# Mutating a minibinder against a Pseudomonas otitidis protein

The binder covers a largely helical surface of the target, a bacterial transcriptional activator domain-containing protein from Pseudomonas otitidis. Neighbouring helices form a hydrophobic patch, bordered by acidic residues near the N-terminus and basic residues along one side.

Target sequence: MDTDSEQVILQAFLDQTKTLAATPGGLKDFPRSEFIRARIEQKSLKANRQILNDIAYYWQQAGYHREAIWLLEKILETEPSRTVTHLNLADSLWSEGNSTKAKEHYLIYIQSMRARKKDSLIPARAFNRSQDTLKSIP

Starting binder, 74 residues: MTRAAFRALPSSERYRRILAVARRAARNPGERLSWEEIEILGELVDLLEDGSYDPSPEQIAELRRLLAEMRRPR

The predicted pose of the binder on its target:
């Protein structure tokens, strides 16, 4: 099997996803995630982690958080320490109301950014959403 | 068209559709593919991996060349 051949498919998928995500309702016929599921089950994810992360990002922007969570978790199975994926996964978990899991991934992201000396790039939401919810005002 | 519906087509029709998508994609870099065209591209890759059709050696060589053209940086 040629992993470069799958990259062609995934890049075309990303290009279409990105374009349609910018249009309200452009991704409403979401059986397209089933295509990605079928390809990923048969192929190595490792060579295409960045393209797959970008696909999940545009799914998030369009509000498809369950689908994004699934894909981001698949990426972490092959690369558990991928910093950007933890941030994106936390964002979708938060949007789905799973604040406990979201907090865990925000903390992993923060620790990773600090270890890389990139504290100044941490978005405020990562700090705010990883704090104890008892400090929140209704 | 579903994957099942595509695979139910006659072999010559499947090859013709695969070839058409491959030629368009290779000749028009940067032009976006439809969802259906992306699915047909998946069928191209599967054909070359598994040999699920029995096209001529010339047809296989042309499909491999077109796929290589699609992978070029833009």
């Amino acid at each position: 099997m040629d992993t470069d051949s799958e990259q062609v498919i995934l890049q075309a998928f990303l290009d279409q996803t990105k374009t349609l995500a910018a249009t309200p309702g452009g991704l409403k016929d979401f059986p397209r995630s089933e295509f990605i599921r079928a390809r990923i089950e048969q192929k190595s994810l490792k060579a295409n982690r960045q393209i797959l992360n970008d696909i999940a990002y545009y799914w998030q922007q369009a509000g498809y958080h369950r689908e994004a969570i699934w894909l981001l978790e698949k990426i972490l199975e092959t690369e558990p320490s991928r910093t950007v994926t933890h941030l994106n996964l936390a964002d979708s978990l938060w949007s789905e109301g799973n604040s406990t899991k979201a907090k865990e991934h925000y903390l992993i992201y923060i620790q990773s950014m600090r270890a890389r000396k990139k504290d100044s790039l941490i978005p405020a939401r990562a700090f705010n959403r990883s704090q104890d919810t008892l400090k929140s005002i209704p | 068209m579903t994957r099942a519906a595509f695979r139910a087509l006659p072999s010559s029709e499947r090859y013709r559709r695969i070839l058409a998508v491959a030629r368009r994609a290779a000749r028009n870099p940067g032009e976006r593919l439809s969802w259906e065209e992306i699915e047909i591209l998946g069928e191209l890759v599967d054909l070359l991996e598994d040999g699920s059709y029995d096209p001529s050696p010339e047809q296989i060589a042309e499909l491999r060349r077109l796929l290589a053209e699609m992978r070029r940086p833009r």

At the start, the binder's third helix lies across target Ile9, Ala12, Phe13 and Phe35. The preceding loop meets target Asp15, Gln16 and Thr19, while the fourth helix reaches target Asp4, Ser5 and Val8.

All structures are predicted, and every effect comes from comparing computed interfaces, not from measurement. Each round mutates the baseline, meaning the best binder so far.

## Round 1

Serine 34 to threonine, tryptophan 35 to phenylalanine and glycine 42 to alanine together score above the starting design and become the baseline.

The smaller ring at binder position 35 keeps target Phe13, Gln16 and Leu20, trading Thr17 for Leu27 and Arg32. Binder Ala42 rests a methyl group on target Ile9 and Phe35, where glycine offered little, and binder Glu36 and Glu39 gain salt bridges to target Arg32. Binder position 34 stays peripheral. Closer hydrophobic fit may explain the gain, but no mutation is isolated.

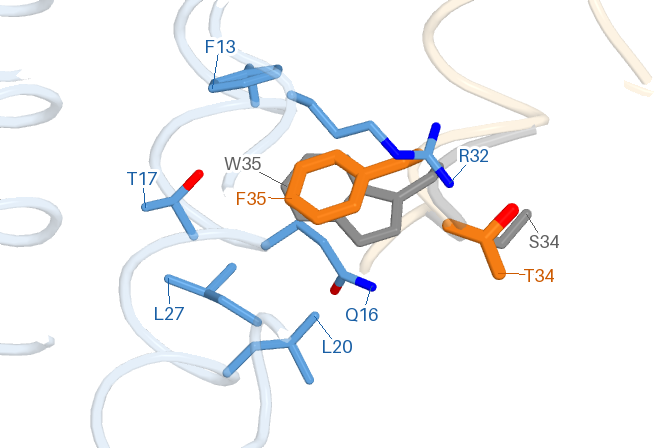
Tryptophan 35 to phenylalanine and serine 34 to threonine, old side chains gray and new orange, with target residues including Phe13, Gln16 and Leu20 in blue. Dashes in these pictures mark polar contacts in a single prediction; the description keeps to bonds found in a majority of the models.

## Round 2

Phenylalanine 35 to aspartate, leucine 41 to aspartate and valine 45 to alanine score far below the baseline. No reliable complex is predicted. The original side chains cover target Phe13, Leu20 and Ile9, so the mutations probably strip away packing and leave charges facing nonpolar surface.

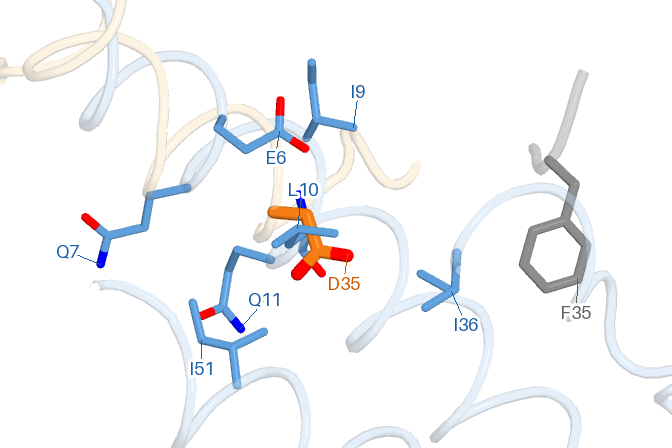
Phenylalanine 35 to aspartate, overlaid on the earlier pose, with target Ile9, Leu10 and Ile36.

## Round 3

Valine 45 to glutamine alone scores far below the baseline. Valine sits against target Ser5 and Ile9, whereas glutamine hydrogen-bonds to target Lys43. Binder Asp46 and Glu49 lose their salt bridges to the target's basic edge, and a new bridge from binder Arg71 to target Asp4 apparently cannot compensate.

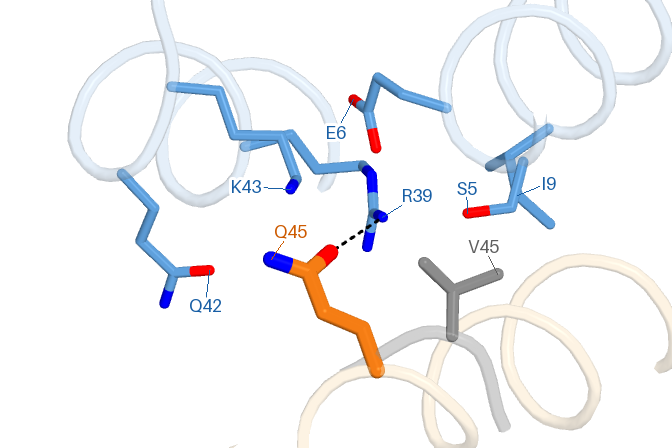
Valine 45 to glutamine, with target Ser5, Ile9 and Lys43.

## Round 4

With valine 45 to histidine, the design again scores far below the baseline. Histidine also leaves target Ser5 and Ile9 for Lys43, and binder Leu41 loses its hold on target Ile9. Both replacements suggest that this site suits a compact, nonpolar side chain.

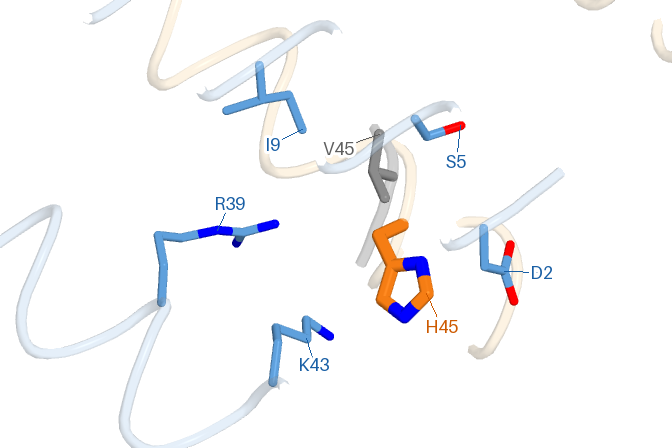
Valine 45 to histidine, with target Ser5, Ile9 and Lys43.

## Round 5

Arginine 32 to lysine, leucine 33 to arginine, glutamate 36 to arginine and leucine 41 to arginine score far below the baseline. The binder's placement becomes uncertain. Plausible causes are the reversal of a charge that paired with target Arg32 and the arrival of another beside target Ile9.

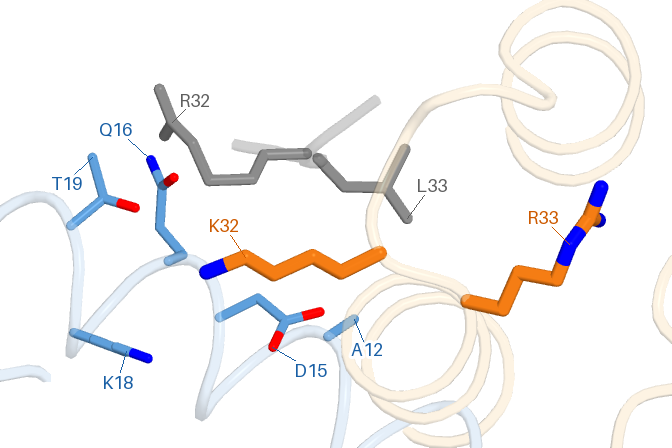
Arginine 32 to lysine and leucine 33 to arginine, overlaid on the earlier pose, with target Asp15, Gln16 and Thr19.

## Round 6

Isoleucine 38 to valine scores far below the baseline. Valine still touches target Ala12, Phe13 and Phe35, but binder Phe35 loses target Leu20, binder Leu41 loses target Ile9, and binder Glu36 loses its salt bridge. Removing one carbon at the centre seems to unsettle the surrounding fit.

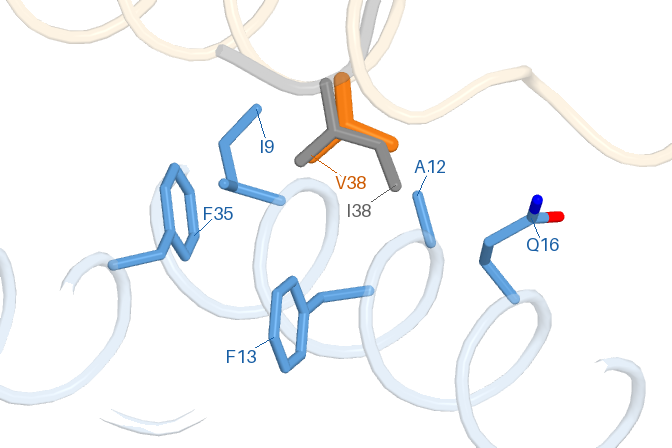
Isoleucine 38 to valine, with target Ala12, Phe13 and Phe35.

## Round 7

Arginine 71 to lysine scores above the baseline and is carried forward. Lysine preserves the salt bridge to target Asp2, the packing against Asp4 and Ser5, and the hydrogen bond to Ser5, while giving up Val8. A positive charge suits this acidic corner, but the contacts do not explain lysine's advantage.

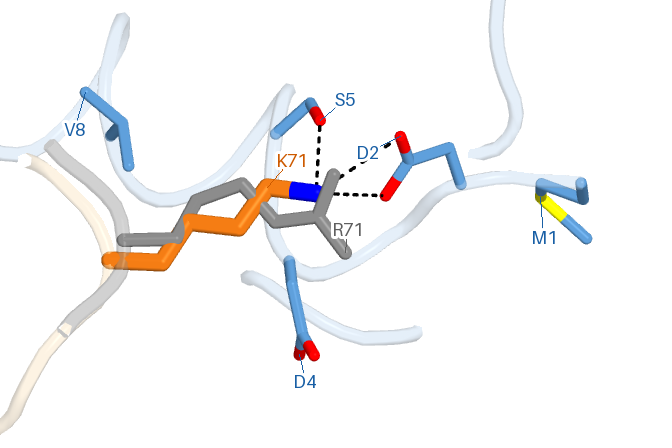
Arginine 71 to lysine, with target Asp2, Asp4 and Ser5.

## Round 8

Changing leucine 67 to valine gives a design that scores far below the baseline. Leucine only grazes target Ser5, while valine lies against Asp4 and Ser5. However, binder Lys71 switches from target Asp2 to Asp4, and binder Asp46 and Glu49 lose target Lys43. The fourth helix may gain contact at the third helix's expense.

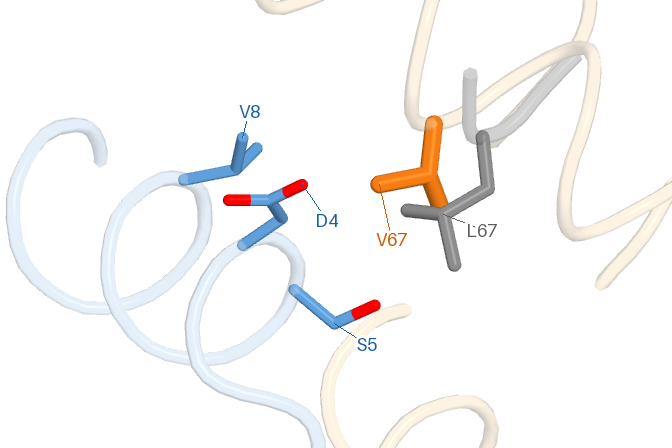
Leucine 67 to valine, with target Asp4, Ser5 and Val8.

## Round 9

Leucine 33 to tyrosine, alanine 42 to aspartate, valine 45 to leucine and glutamate 49 to aspartate score far below the baseline. The prediction finds no convincing arrangement. Charge and extra bulk beside target Ile9 may be responsible, as may a shorter reach toward target Lys43.

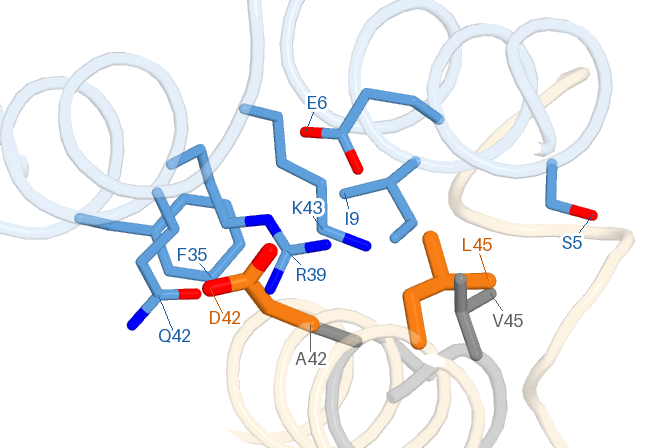
Alanine 42 to aspartate and valine 45 to leucine, overlaid on the earlier pose, with target Ile9, Phe35 and Arg39.

## Round 10

The combination of arginine 32 to leucine, isoleucine 38 to valine and lysine 71 to tyrosine scores far below the baseline. Its docking is uncertain. The valine is already costly alone, leucine cannot reproduce arginine's side-chain hydrogen bonds to target Gln16 and Thr19, and tyrosine lacks the charge that paired with target Asp2.

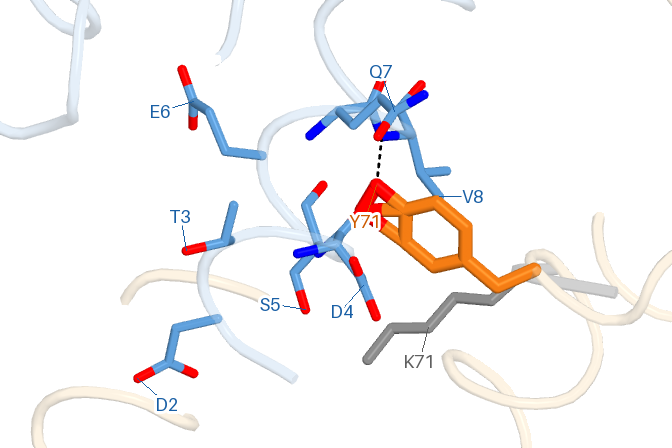
Lysine 71 to tyrosine, with target Asp2, Asp4 and Ser5.

## Round 11

Glutamate 31 to arginine, arginine 32 to glutamine, leucine 33 to methionine and methionine 70 to isoleucine score above the baseline, and all are kept.

Binder Gln32 retains a hydrogen bond to target Thr19 and exchanges the one to Gln16 for one to the Asp15 backbone. Binder Arg31 makes no lasting contact, Met33 brushes target Gln16, and binder Ile70 touches target Val8 more lightly than methionine did. Elsewhere, binder Arg3 hydrogen-bonds to target Gln42 and binder Phe35 picks up target Thr17. The loop may sit more favorably, though the credit cannot be divided.

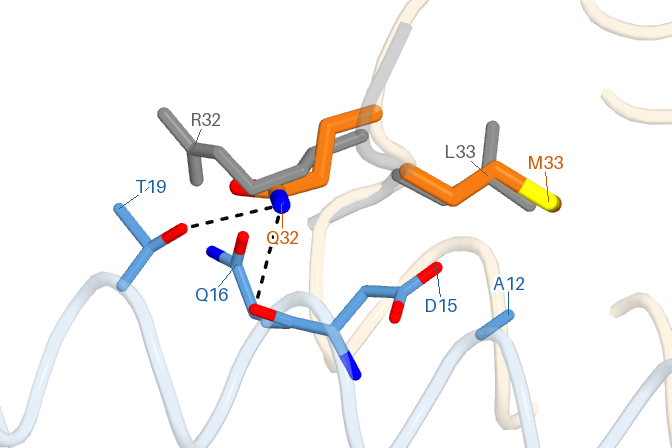
Arginine 32 to glutamine and leucine 33 to methionine, with target Asp15, Gln16 and Thr19.

## Round 12

Alanine 42 to glutamine scores far below the baseline. Glutamine keeps target Ile9 and Arg39 but loses target Phe35, and the salt bridge from binder Asp46 to target Arg39 disappears. Despite new contacts elsewhere with target Met1, the longer polar side chain probably fits this tight space poorly.

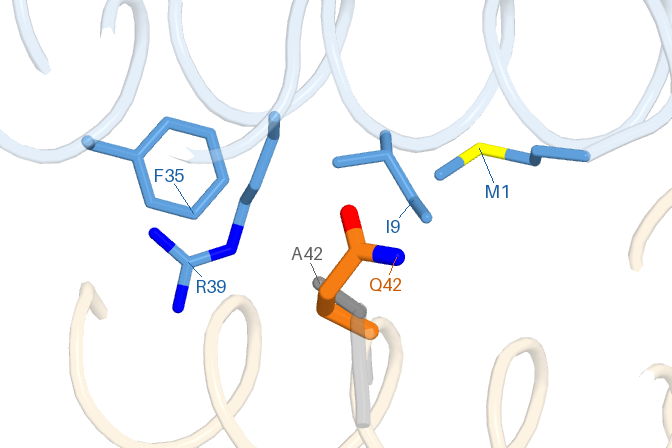
Alanine 42 to glutamine, with target Ile9, Phe35 and Arg39.

## Round 13

Together, glutamine 32 to tyrosine, isoleucine 38 to phenylalanine and aspartate 46 to leucine score far below the baseline. No dependable interface emerges. The ring at binder position 38 may crowd target Ala12 and Phe13, and leucine cannot replace aspartate's salt bridges to target Arg39 and Lys43.

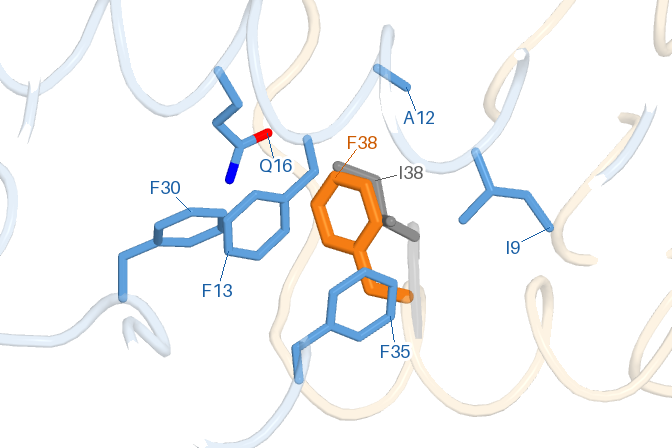
Isoleucine 38 to phenylalanine, with target Ala12, Phe13 and Phe35.

## Round 14

Phenylalanine 35 to valine, isoleucine 38 to methionine, leucine 41 to lysine and lysine 71 to arginine score far below the baseline. The binder cannot be placed with confidence. Earlier baselines tolerate Arg71, so the likelier cause is disrupted hydrophobic packing over target Ile9, Phe13 and Leu20.

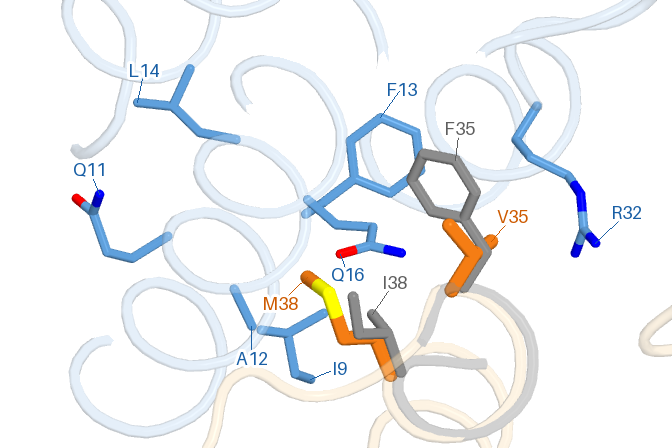
Phenylalanine 35 to valine and isoleucine 38 to methionine, overlaid on the earlier pose, with target Ala12, Phe13 and Gln16.

## Round 15

On its own, phenylalanine 35 to histidine scores far below the baseline. Histidine keeps target Phe13 but leaves Gln16, Thr17, Leu20, Leu27 and Arg32 for target Phe30, Pro31 and Phe35. Binder Ile38 also loses target Phe13. The smaller, more polar ring appears ill suited to the leucine-lined pocket.

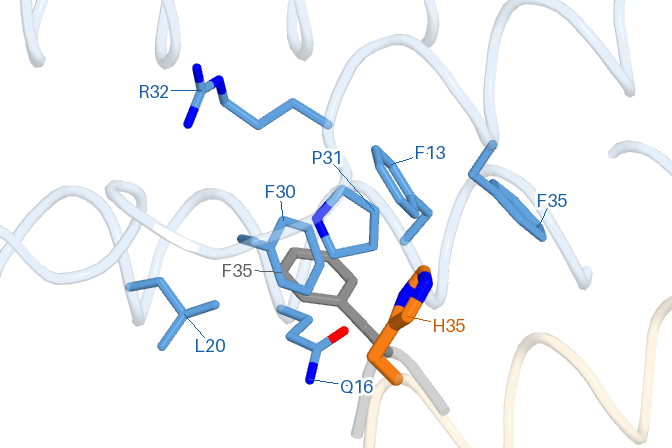
Phenylalanine 35 to histidine, with target Phe13, Leu20, Phe30 and Pro31.

## Round 16

A variant with methionine 33 to isoleucine, glutamate 39 to valine and lysine 71 to glutamate scores far below the baseline. Its bound position is unresolved. Charge may be the reason: valine cannot form a salt bridge with target Arg32, and binder Glu71 would face target Asp2 and Asp4.

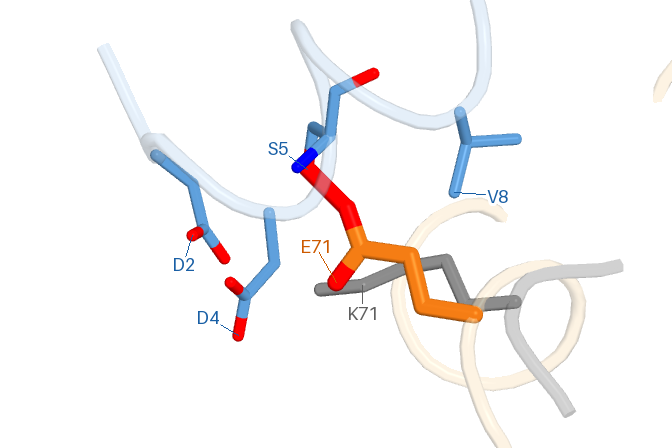
Lysine 71 to glutamate, with target Asp2, Asp4 and Ser5.

## Round 17

Isoleucine 38 to tyrosine scores far below the baseline. This mutation alone leaves no trustworthy predicted complex. The space among target Ala12, Phe13 and Phe35 probably cannot accommodate a large ring tipped with a hydroxyl.

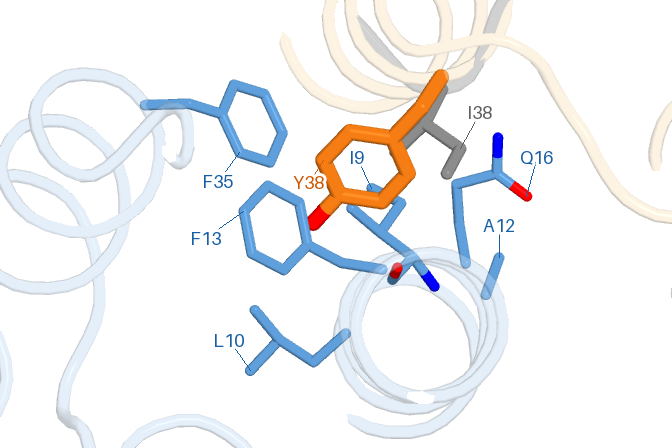
Isoleucine 38 to tyrosine, overlaid on the earlier pose, with target Ala12, Phe13 and Phe35.

## The resulting design

The best design comes from round 11, carries the mutations of rounds 1, 7 and 11, and scores far above the start with a confidently predicted interface.

Final sequence: MTRAAFRALPSSERYRRILAVARRAARNPGRQMTFEEIEILAELVDLLEDGSYDPSPEQIAELRRLLAEIKRPR

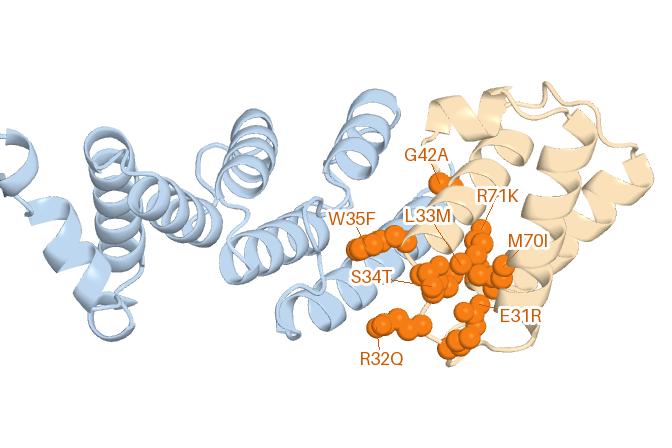
The whole final complex, target pale blue and binder pale orange, with side chains that differ from the start as orange spheres.

## What this target wants

The predictions favor a closely fitted hydrophobic face on the binder's third helix. Binder Phe35 fills the pocket at target Phe13, Leu20 and Leu27, binder Ile38 sits among target Ala12, Phe13 and Phe35, and binder Leu41, Ala42 and Val45 cover target Ile9.

Around that face, they favor complementary polar groups: acidic binder residues at 39, 46 and 49 opposite target Arg32, Arg39 and Lys43, lysine at binder position 71 beside target Asp2, and a hydrogen-bonding side chain at binder position 32 near target Asp15 and Thr19.

They disfavor histidine at binder position 35, a smaller or aromatic replacement for Ile38, larger polar residues at 42 or 45, and shortening Leu67 to valine. Charges on the hydrophobic face and charge reversals at its rim also look best avoided, although that evidence comes only from combined mutations.